# A helical minibinder against a Micrococcales NUDIX hydrolase

Target sequence: MSPSMVIAAGGIVVRVRAHGPELVLIHRPKYDDWSLPKGKVDPGEGIADAALREVEEETALRCELGDYVGTIVYTDETDSPKRTHYWLMSVVGERDFVPNREIDGRRWVSIDDATALLRRAEDRSLLDVITPAVALP

Starting binder sequence: MKKKELKKKLEEDFEELKEDAEEFFKRHGYPKGKDLLENLKEAIQELLNGVPPEKVKVKIPKGLPGYWVLKVLINQAKALKRKFEEEVEELEKQ

A model of the two together, with the target as the first chain:
């Protein structure tokens, strides 16, 4: 009997500032961590649509979908494997951020600060996509 | 806060965005940075003149250097304009 794969989707939301690109992280009080916005794909929902929906729900940022980045797969303590699909995104609208029990913070951070805040090496490796996306070839 | 003050804040936010973009293009050595900045300024002016954000387009071809950065910057301008519109709408309900 094989464990079911949990499918999630999220985004690397980028803005451009004078010093360089920034991305958004969200704070989860349950784990006391900063992470990329993501969540489970609903039944019958397209994975890209889920990414945009989950990003807006968690960050209050309405985004436009950019290039597909890839997936992170890991197994949690219950041996349920999880696959999260990530896209680059840019903001096209913003509501006031309202903290709740699941997500109580939202922060625009530099790539260096994101690298320091993200606990998983796999998540940190996703940030390598940002530099070539904003730089000249 | 009055509508006039909200409009002034929007104009200040657009100026900051243009300054940030200019510095970003200089720091990263974009060879056509002046053209990219002028495209951003044109998009901002369209937004100030009332062009709906969904009608404001990136005016360089996909695949050219700077396309995605310019798209991100124009989207940042659209987001600022949409937030202004929402704030005006909320003010008018009070």
């Amino acid at each position: 009997m094989s464990p079911s794969m949990v499918i999630a989707a999220g985004g690397i939301v980028v803005r451009v500032r004078a010093h360089g690109p920034e991305l958004v992280l969200i704070h989860r009080p349950k784990y006391d961590d900063w992470s990329l916005p993501k969540g489970k794909v609903d039944p019958g929902e397209g994975i890209a649509d889920a990414a945009l929906r989950e990003v807006e729900e968690e960050t209050a940022l309405r985004c436009e979908l950019g290039d597909y980045v890839g997936t992170i797969v890991y197994t949690d303590e219950t041996d349920s494997p999880k696959r999260t699909h990530y896209w680059l995104m840019s903001v096209v609208g913003e509501r006031d951020f309202v903290p709740n029990r699941e997500i109580d913070g939202r922060r625009w951070v530099s790539i260096d600060d994101a690298t320091a805040l993200l606990r998983r090496a796999e998540d940190r490796s996703l940030l390598d996509v940002i530099t070539p996306a904003v730089a000249l070839p | 806060m009055k509508k006039k003050e909200l409009k002034k804040k929007l104009e200040e936010d657009f100026e900051e965005l243009k300054e940030d973009a200019e510095e970003f293009f200089k720091r990263h050595g974009y060879p056509k940075g002046k053209d990219l900045l002028e495209n951003l300024k044109e998009a901002i002016q369209e937004l100030l003149n009332g062009v709906p954000p969904e009608k404001v387009k990136v005016k360089i071809p996909k695949g050219l250097p700077g396309y995605w950065v310019l798209k991100v910057l124009i989207n940042q301008a659209k987001a600022l304009k949409r937030k202004f519109e929402e704030e005006v709408e909320e003010l008018e309900k009070q």

The site on this NUDIX hydrolase comprises strands carrying Val14 to Arg17, Arg62, Glu64, Leu88 and Ser90 to Glu94, a turn around Ala18 and His19, and a helical patch at Val134. The binder's first helix meets the turn, its third helix lies across the strands, and a loop reaches toward Val134.

Every structure described here, and every gain or loss in binding, is a computational estimate rather than a measurement. All edits are in the binder, and each design is made from and compared with the incumbent, the best design so far.

Design 1. The edits p.Val72Leu and p.Ala79Glu alter the third helix, where Val72 rests on target Arg15, Val16 and Ser90, and Ala79 on target Val92. Introduce them and the prediction is a steep decline in binding. Leu72 trades target Arg15 for Val14, while Glu79 leaves Val92 and approaches target Glu94. Both sites may be ill suited to larger side chains, with repulsion between the glutamates perhaps adding to the cost.

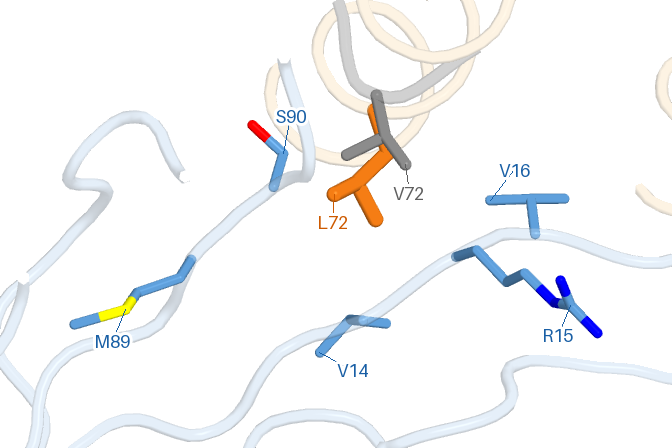
The p.Val72Leu edit beside target Val14, Arg15, Val16 and Ser90, with the old side chain gray, the new one orange and target residues blue. Here and below, any dashes link polar atoms that lie close in one sampled model; a bond that most other predictions lack is treated as absent in the text.

Design 2. Here p.Phe24Ile accompanies p.Glu86His. Phe24 lies against target Val16, Gly20 and Val134, whereas Glu86 only grazes target Arg62 and Glu94. This variant is predicted to be a much weaker binder than the incumbent. Ile24 keeps target Val16 but meets Arg17 and Ala18 in place of Gly20 and Val134, and His86 finds no lasting partner. A shorter, branched side chain probably cannot span the surface the ring covers.

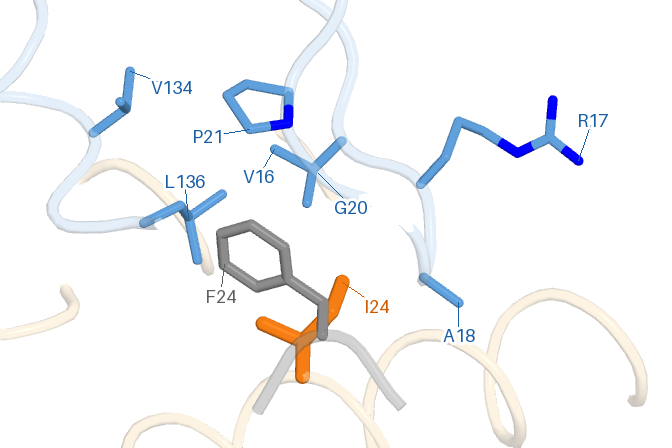
The p.Phe24Ile edit with target Val16, Arg17, Ala18, Gly20 and Val134.

Design 3. The edits p.Glu23Leu and p.Arg27Leu replace charged residues that touch target Ala18 and His19, respectively. The expectation is that they weaken binding. Leu23 still contacts Ala18, but Leu27 only brushes the turn, and binder Phe24 loses target Val134. Long, polar side chains may suit this turn better than leucine does.

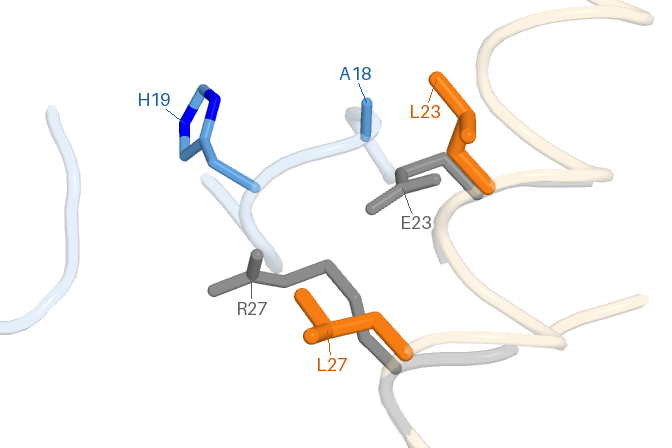
The p.Glu23Leu and p.Arg27Leu edits with target Ala18 and His19.

Design 4. The edits p.Tyr30Ile and p.Pro65Arg change two loop residues that touch target Leu136. Tyr30 also hydrogen bonds to the backbone of target Val134. In this variant, the modelled interaction is weakened. Arg65 retains Leu136, but Ile30 has no stable contact, and binder Asp20 loses its salt bridge to target Arg17. Isoleucine has neither the reach nor the hydroxyl of tyrosine, which plausibly contributes.

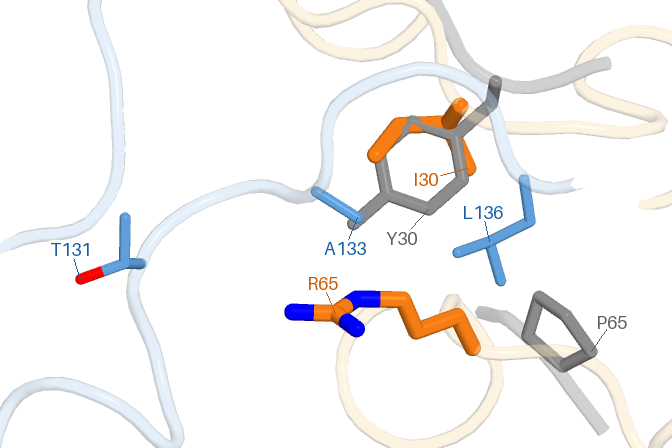
The p.Tyr30Ile and p.Pro65Arg edits near target Thr131, Ala133 and Leu136, with the old binder laid onto the new pose.

Design 5. This design pairs p.Gln76Asn with p.Lys83Arg. Gln76 lies on target Arg15 and hydrogen bonds to the backbone of target Val16, while Lys83 has no regular partner. Against the target, the variant is predicted to perform far worse than the incumbent. Asn76 scarcely reaches the strand, and Arg83 merely skims target Glu94. An amide one methylene shorter is probably unable to make the backbone bond.

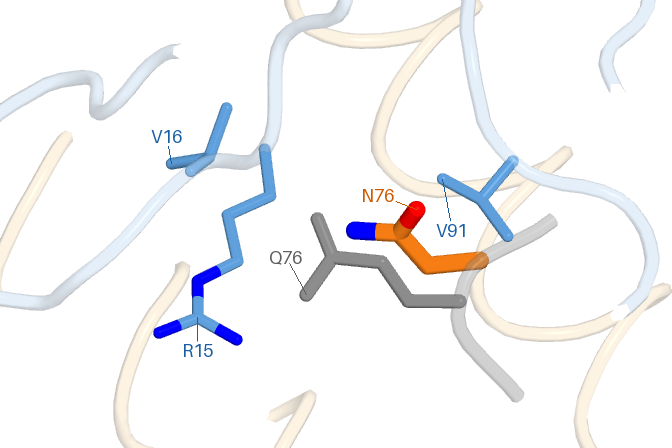
The p.Gln76Asn edit with target Arg15, Val16 and Val91.

Design 6. The edit p.Lys71Tyr replaces the salt-bridge partner of target Glu64, and p.Gln76Lys replaces the amide bonded to target Val16. Introduce both and computed binding declines. The binder shifts, with Tyr71 hydrogen bonding to target Glu64 and the Leu65 backbone and resting on Gly66. Lys76 has only a glancing contact with target Val91. Tyrosine's new bonds apparently do not make up for the lost charge pair and glutamine contacts.

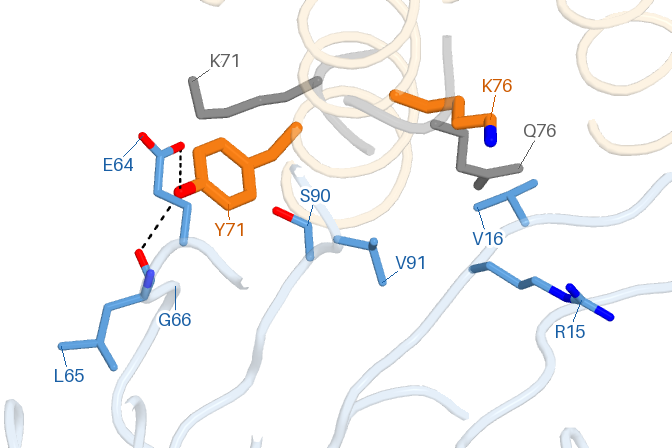
The p.Lys71Tyr and p.Gln76Lys edits with target Arg15, Val16, Glu64, Leu65, Gly66 and Val91.

Design 7. The edits p.Arg27Lys and p.Tyr30Asp replace the residues touching target His19 and target Val134 and Leu136, respectively. This variant is predicted to be a weaker binder than the incumbent. Lys27 hardly meets the turn, and Asp30 makes no sustained contact. Keeping a positive charge at 27 and a polar group at 30 seems insufficient, perhaps because both side chains are shorter.

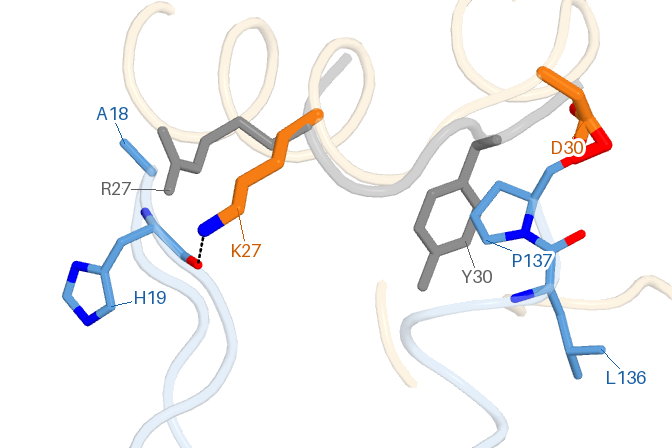
The p.Arg27Lys and p.Tyr30Asp edits near target Ala18, His19, Leu136 and Pro137, with the old binder laid onto the new pose.

Design 8. Here p.Asp20Glu joins p.Ala79Ile. Asp20 lies against target Arg17 and Ala18, forming a salt bridge with the arginine, and Ala79 touches target Val92. The pair is expected to weaken binding. Glu20 keeps the bridge but no longer nestles against Arg17. Ile79 spreads over target Val91, Val92 and Gly93, while binder Val72 loses target Ser90. Extra bulk at 79 may disturb the seating of the helix.

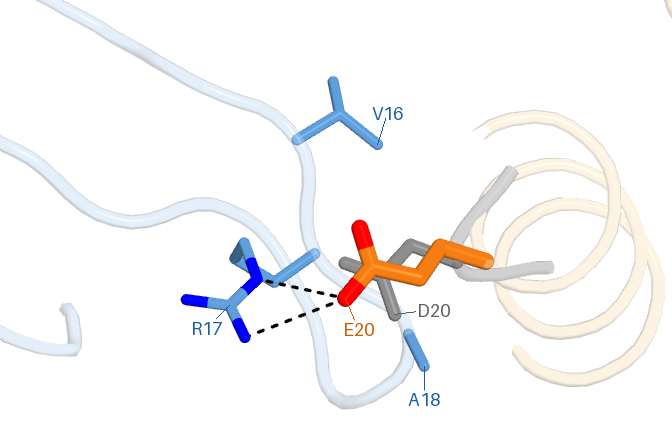
The p.Asp20Glu edit with target Val16, Arg17 and Ala18.

Design 9. This design combines p.Arg27Lys with p.Pro65Phe, at residues that touch target His19 and Leu136, respectively. In this variant, the predicted interaction is greatly weakened. Lys27 hydrogen bonds to the His19 backbone, but Phe65 finds no steady partner, and binder Phe24 and Tyr30 both lose target Val134. Removing proline may reshape the loop, although the lysine could share the blame.

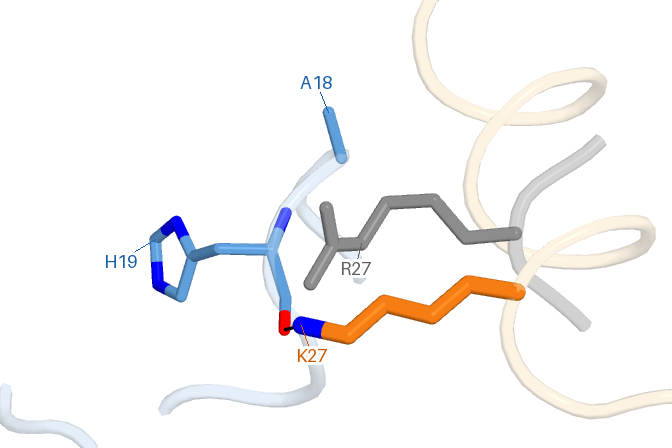
The p.Arg27Lys edit with target Ala18 and His19.

Design 10. The edits p.Phe24Met and p.Leu73Phe change two residues that both press on target Val16. Against the target, this variant is predicted to perform far worse than the incumbent. No reliable bound arrangement emerges, so new contacts cannot be assigned. Moving a ring from one position to the other may spoil the fit around Val16, but this is conjecture.

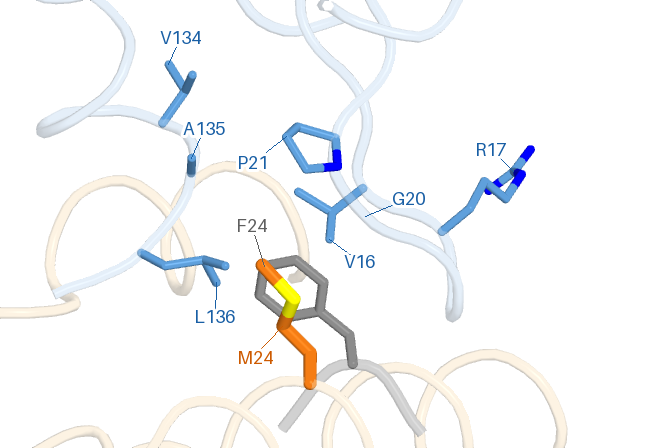
The p.Phe24Met edit with target Val16, Gly20 and Val134.

Design 11. The edit p.Phe24Leu replaces the ring on target Val16, Gly20 and Val134, and p.Arg27Glu reverses the charge beside target His19. Introduce them and predicted binding falls sharply. The placement of the binder is again too uncertain to interpret. Every aliphatic replacement for Phe24 has fared badly, suggesting that the ring matters, though each comes with a second edit.

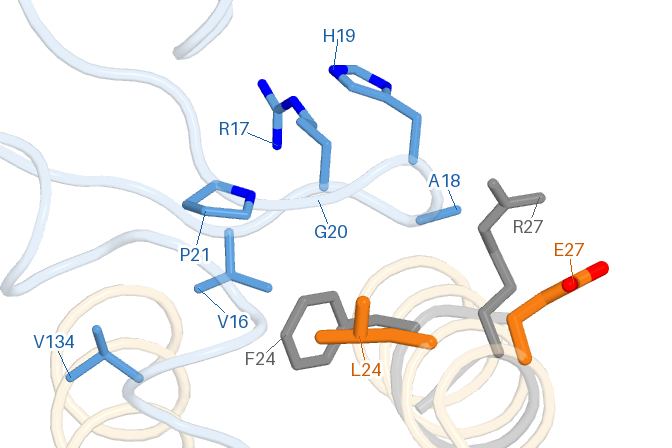
The p.Phe24Leu and p.Arg27Glu edits with target Val16, Ala18, His19, Gly20 and Val134.

Design 12. The edits p.Val72Ile and p.Ala79Lys enlarge the residue on target Arg15, Val16 and Ser90 and the one on target Val92. This variant is predicted to be a much weaker binder than the incumbent. Ile72 keeps the old contacts and adds target Val14, while Lys79 leaves Val92 for target Val91 and a salt bridge with Glu94. Binder Asp20, however, loses target Arg17. Designs with either charge at 79 have now done poorly, so fit may matter more here than charge.

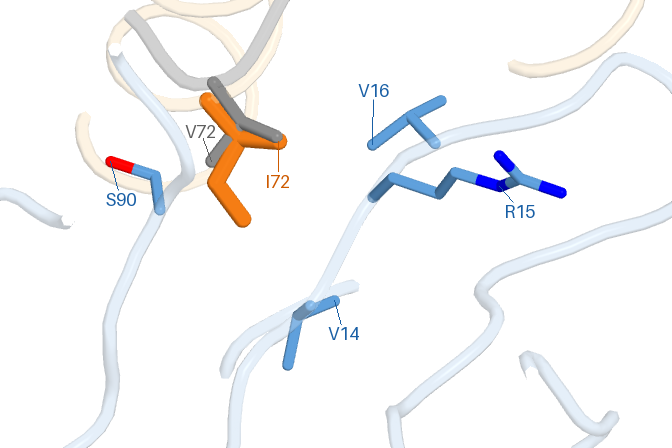
The p.Val72Ile edit with target Val14, Arg15, Val16 and Ser90.

Design 13. The edit p.Asp20Thr removes the charge paired with target Arg17. Alongside it, p.Asn75Gln lengthens a residue that hydrogen bonds to target Glu64 and Ser90 and touches Val92. The expectation is that they weaken binding. The binder moves on the surface, with Thr20 simply resting on Arg17 and Gln75 on Ser90. The lost salt bridge and hydrogen bonds offer a likely explanation.

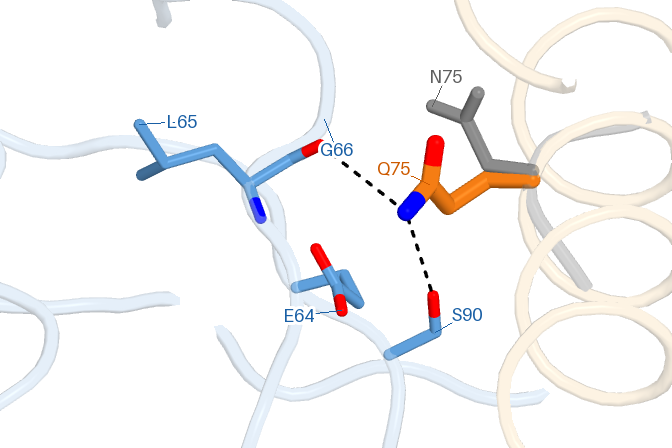
The p.Asn75Gln edit with target Glu64, Leu65, Gly66 and Ser90, with the old binder laid onto the new pose.

Design 14. This design pairs p.His28Phe with p.Gly63Met. His28 only grazes target Gly20, and Gly63, in a loop, has no consistent contact. In this variant, the predicted interaction is strengthened. Phe28 settles on target His19, Gly20 and Pro132, and binder Arg27 gains a hydrogen bond to the target Ala18 backbone. A nonpolar ring plausibly covers the glycine-containing turn better. Met63 makes no stable contact, but an indirect contribution remains possible. Both edits pass into the new incumbent.

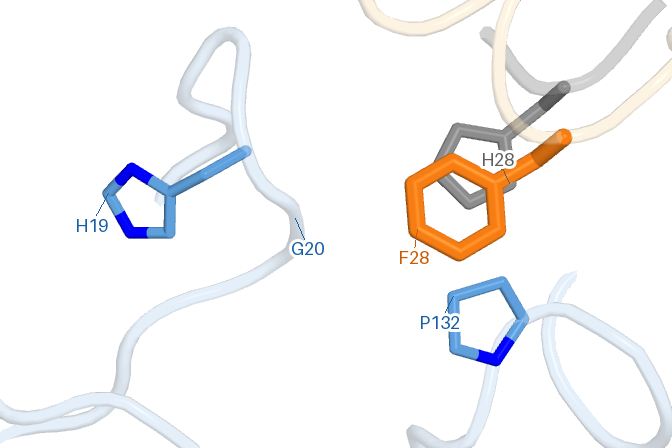
The p.His28Phe edit with target His19, Gly20 and Pro132.

Design 15. Here p.Ile74Val accompanies p.Arg82Asn. Ile74 has no persistent contact. Arg82 touches target Val92 and hydrogen bonds to its backbone, but sits near the like charge of target Arg62. Against the target, this variant is predicted to perform better than the incumbent. Asn82 keeps the backbone bond without that repulsion, the likeliest source of the gain, although the effect of Val74, still without a partner, cannot be separated. Both edits are carried forward.

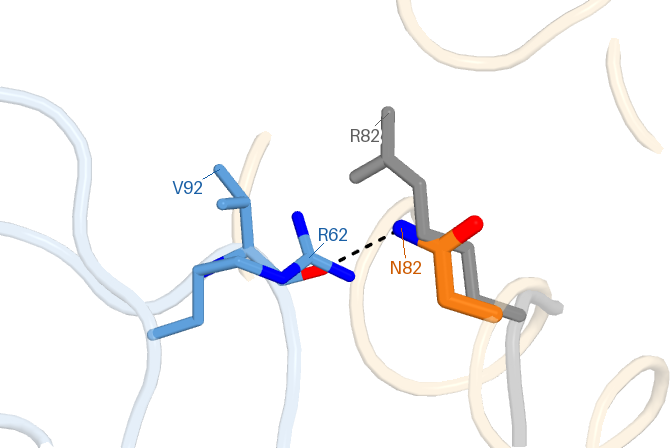
The p.Arg82Asn edit with target Arg62 and Val92.

Design 16. The edits p.Pro65Ile and p.Ala79Ser apply to an incumbent in which Pro65 has no steady contact and Ala79 touches target Val91 and Val92. Introduce them and the prediction is a large decline in binding. Ser79 keeps both contacts and Ile65 gains none, while binder Tyr30 loses its bond to target Val134. These changes do not readily explain so large a loss. An altered loop, or a hydroxyl placed against valines, may be responsible.

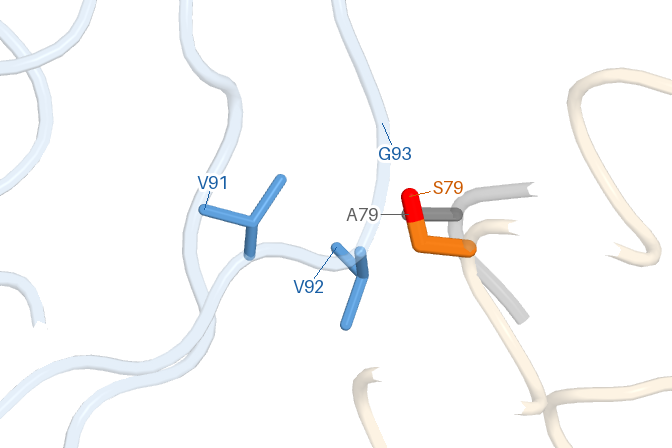
The p.Ala79Ser edit with target Val91, Val92 and Gly93.

The best design overall is design 15, which carries p.His28Phe, p.Gly63Met, p.Ile74Val and p.Arg82Asn. Its interface is modelled with confidence, and it is predicted to bind better than the starting binder.

Final binder sequence: MKKKELKKKLEEDFEELKEDAEEFFKRFGYPKGKDLLENLKEAIQELLNGVPPEKVKVKIPKMLPGYWVLKVLVNQAKALKNKFEEEVEELEKQ

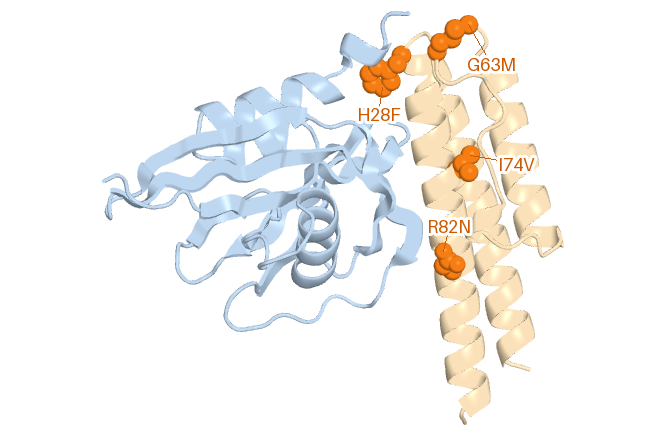
The final complex, with the target pale blue, the binder pale orange and side chains that differ from the start shown as orange spheres.

Because the edits come in pairs, preferences at single positions remain inferences. The predictions favor a closely fitted nonpolar core. Binder Phe24 and Leu73 meet target Val16, Phe28 covers target His19 and Gly20, and Trp68, never edited, lies on target Val14 and Leu88. Small nonpolar side chains suit the strands, with Val72 on target Arg15, Val16 and Ser90, and Ala79 on target Val91 and Val92.

Around this core, the predictions favor polar groups of the right length. Binder Asp20 and Lys71 pair with target Arg17 and Glu64, and Asn75 hydrogen bonds to target Glu64 and Ser90. Binder Arg27, Tyr30, Gln76 and Asn82 bond to the target backbone at Ala18, Val134, Val16 and Val92, respectively.

They argue against losing the ring at binder position 24, enlarging 72, replacing Ala79 or Pro65, shortening 27, 30 or 76, and placing a positive charge beside target Arg62. Added contacts appear to be of little value when they displace those that already seat the binder.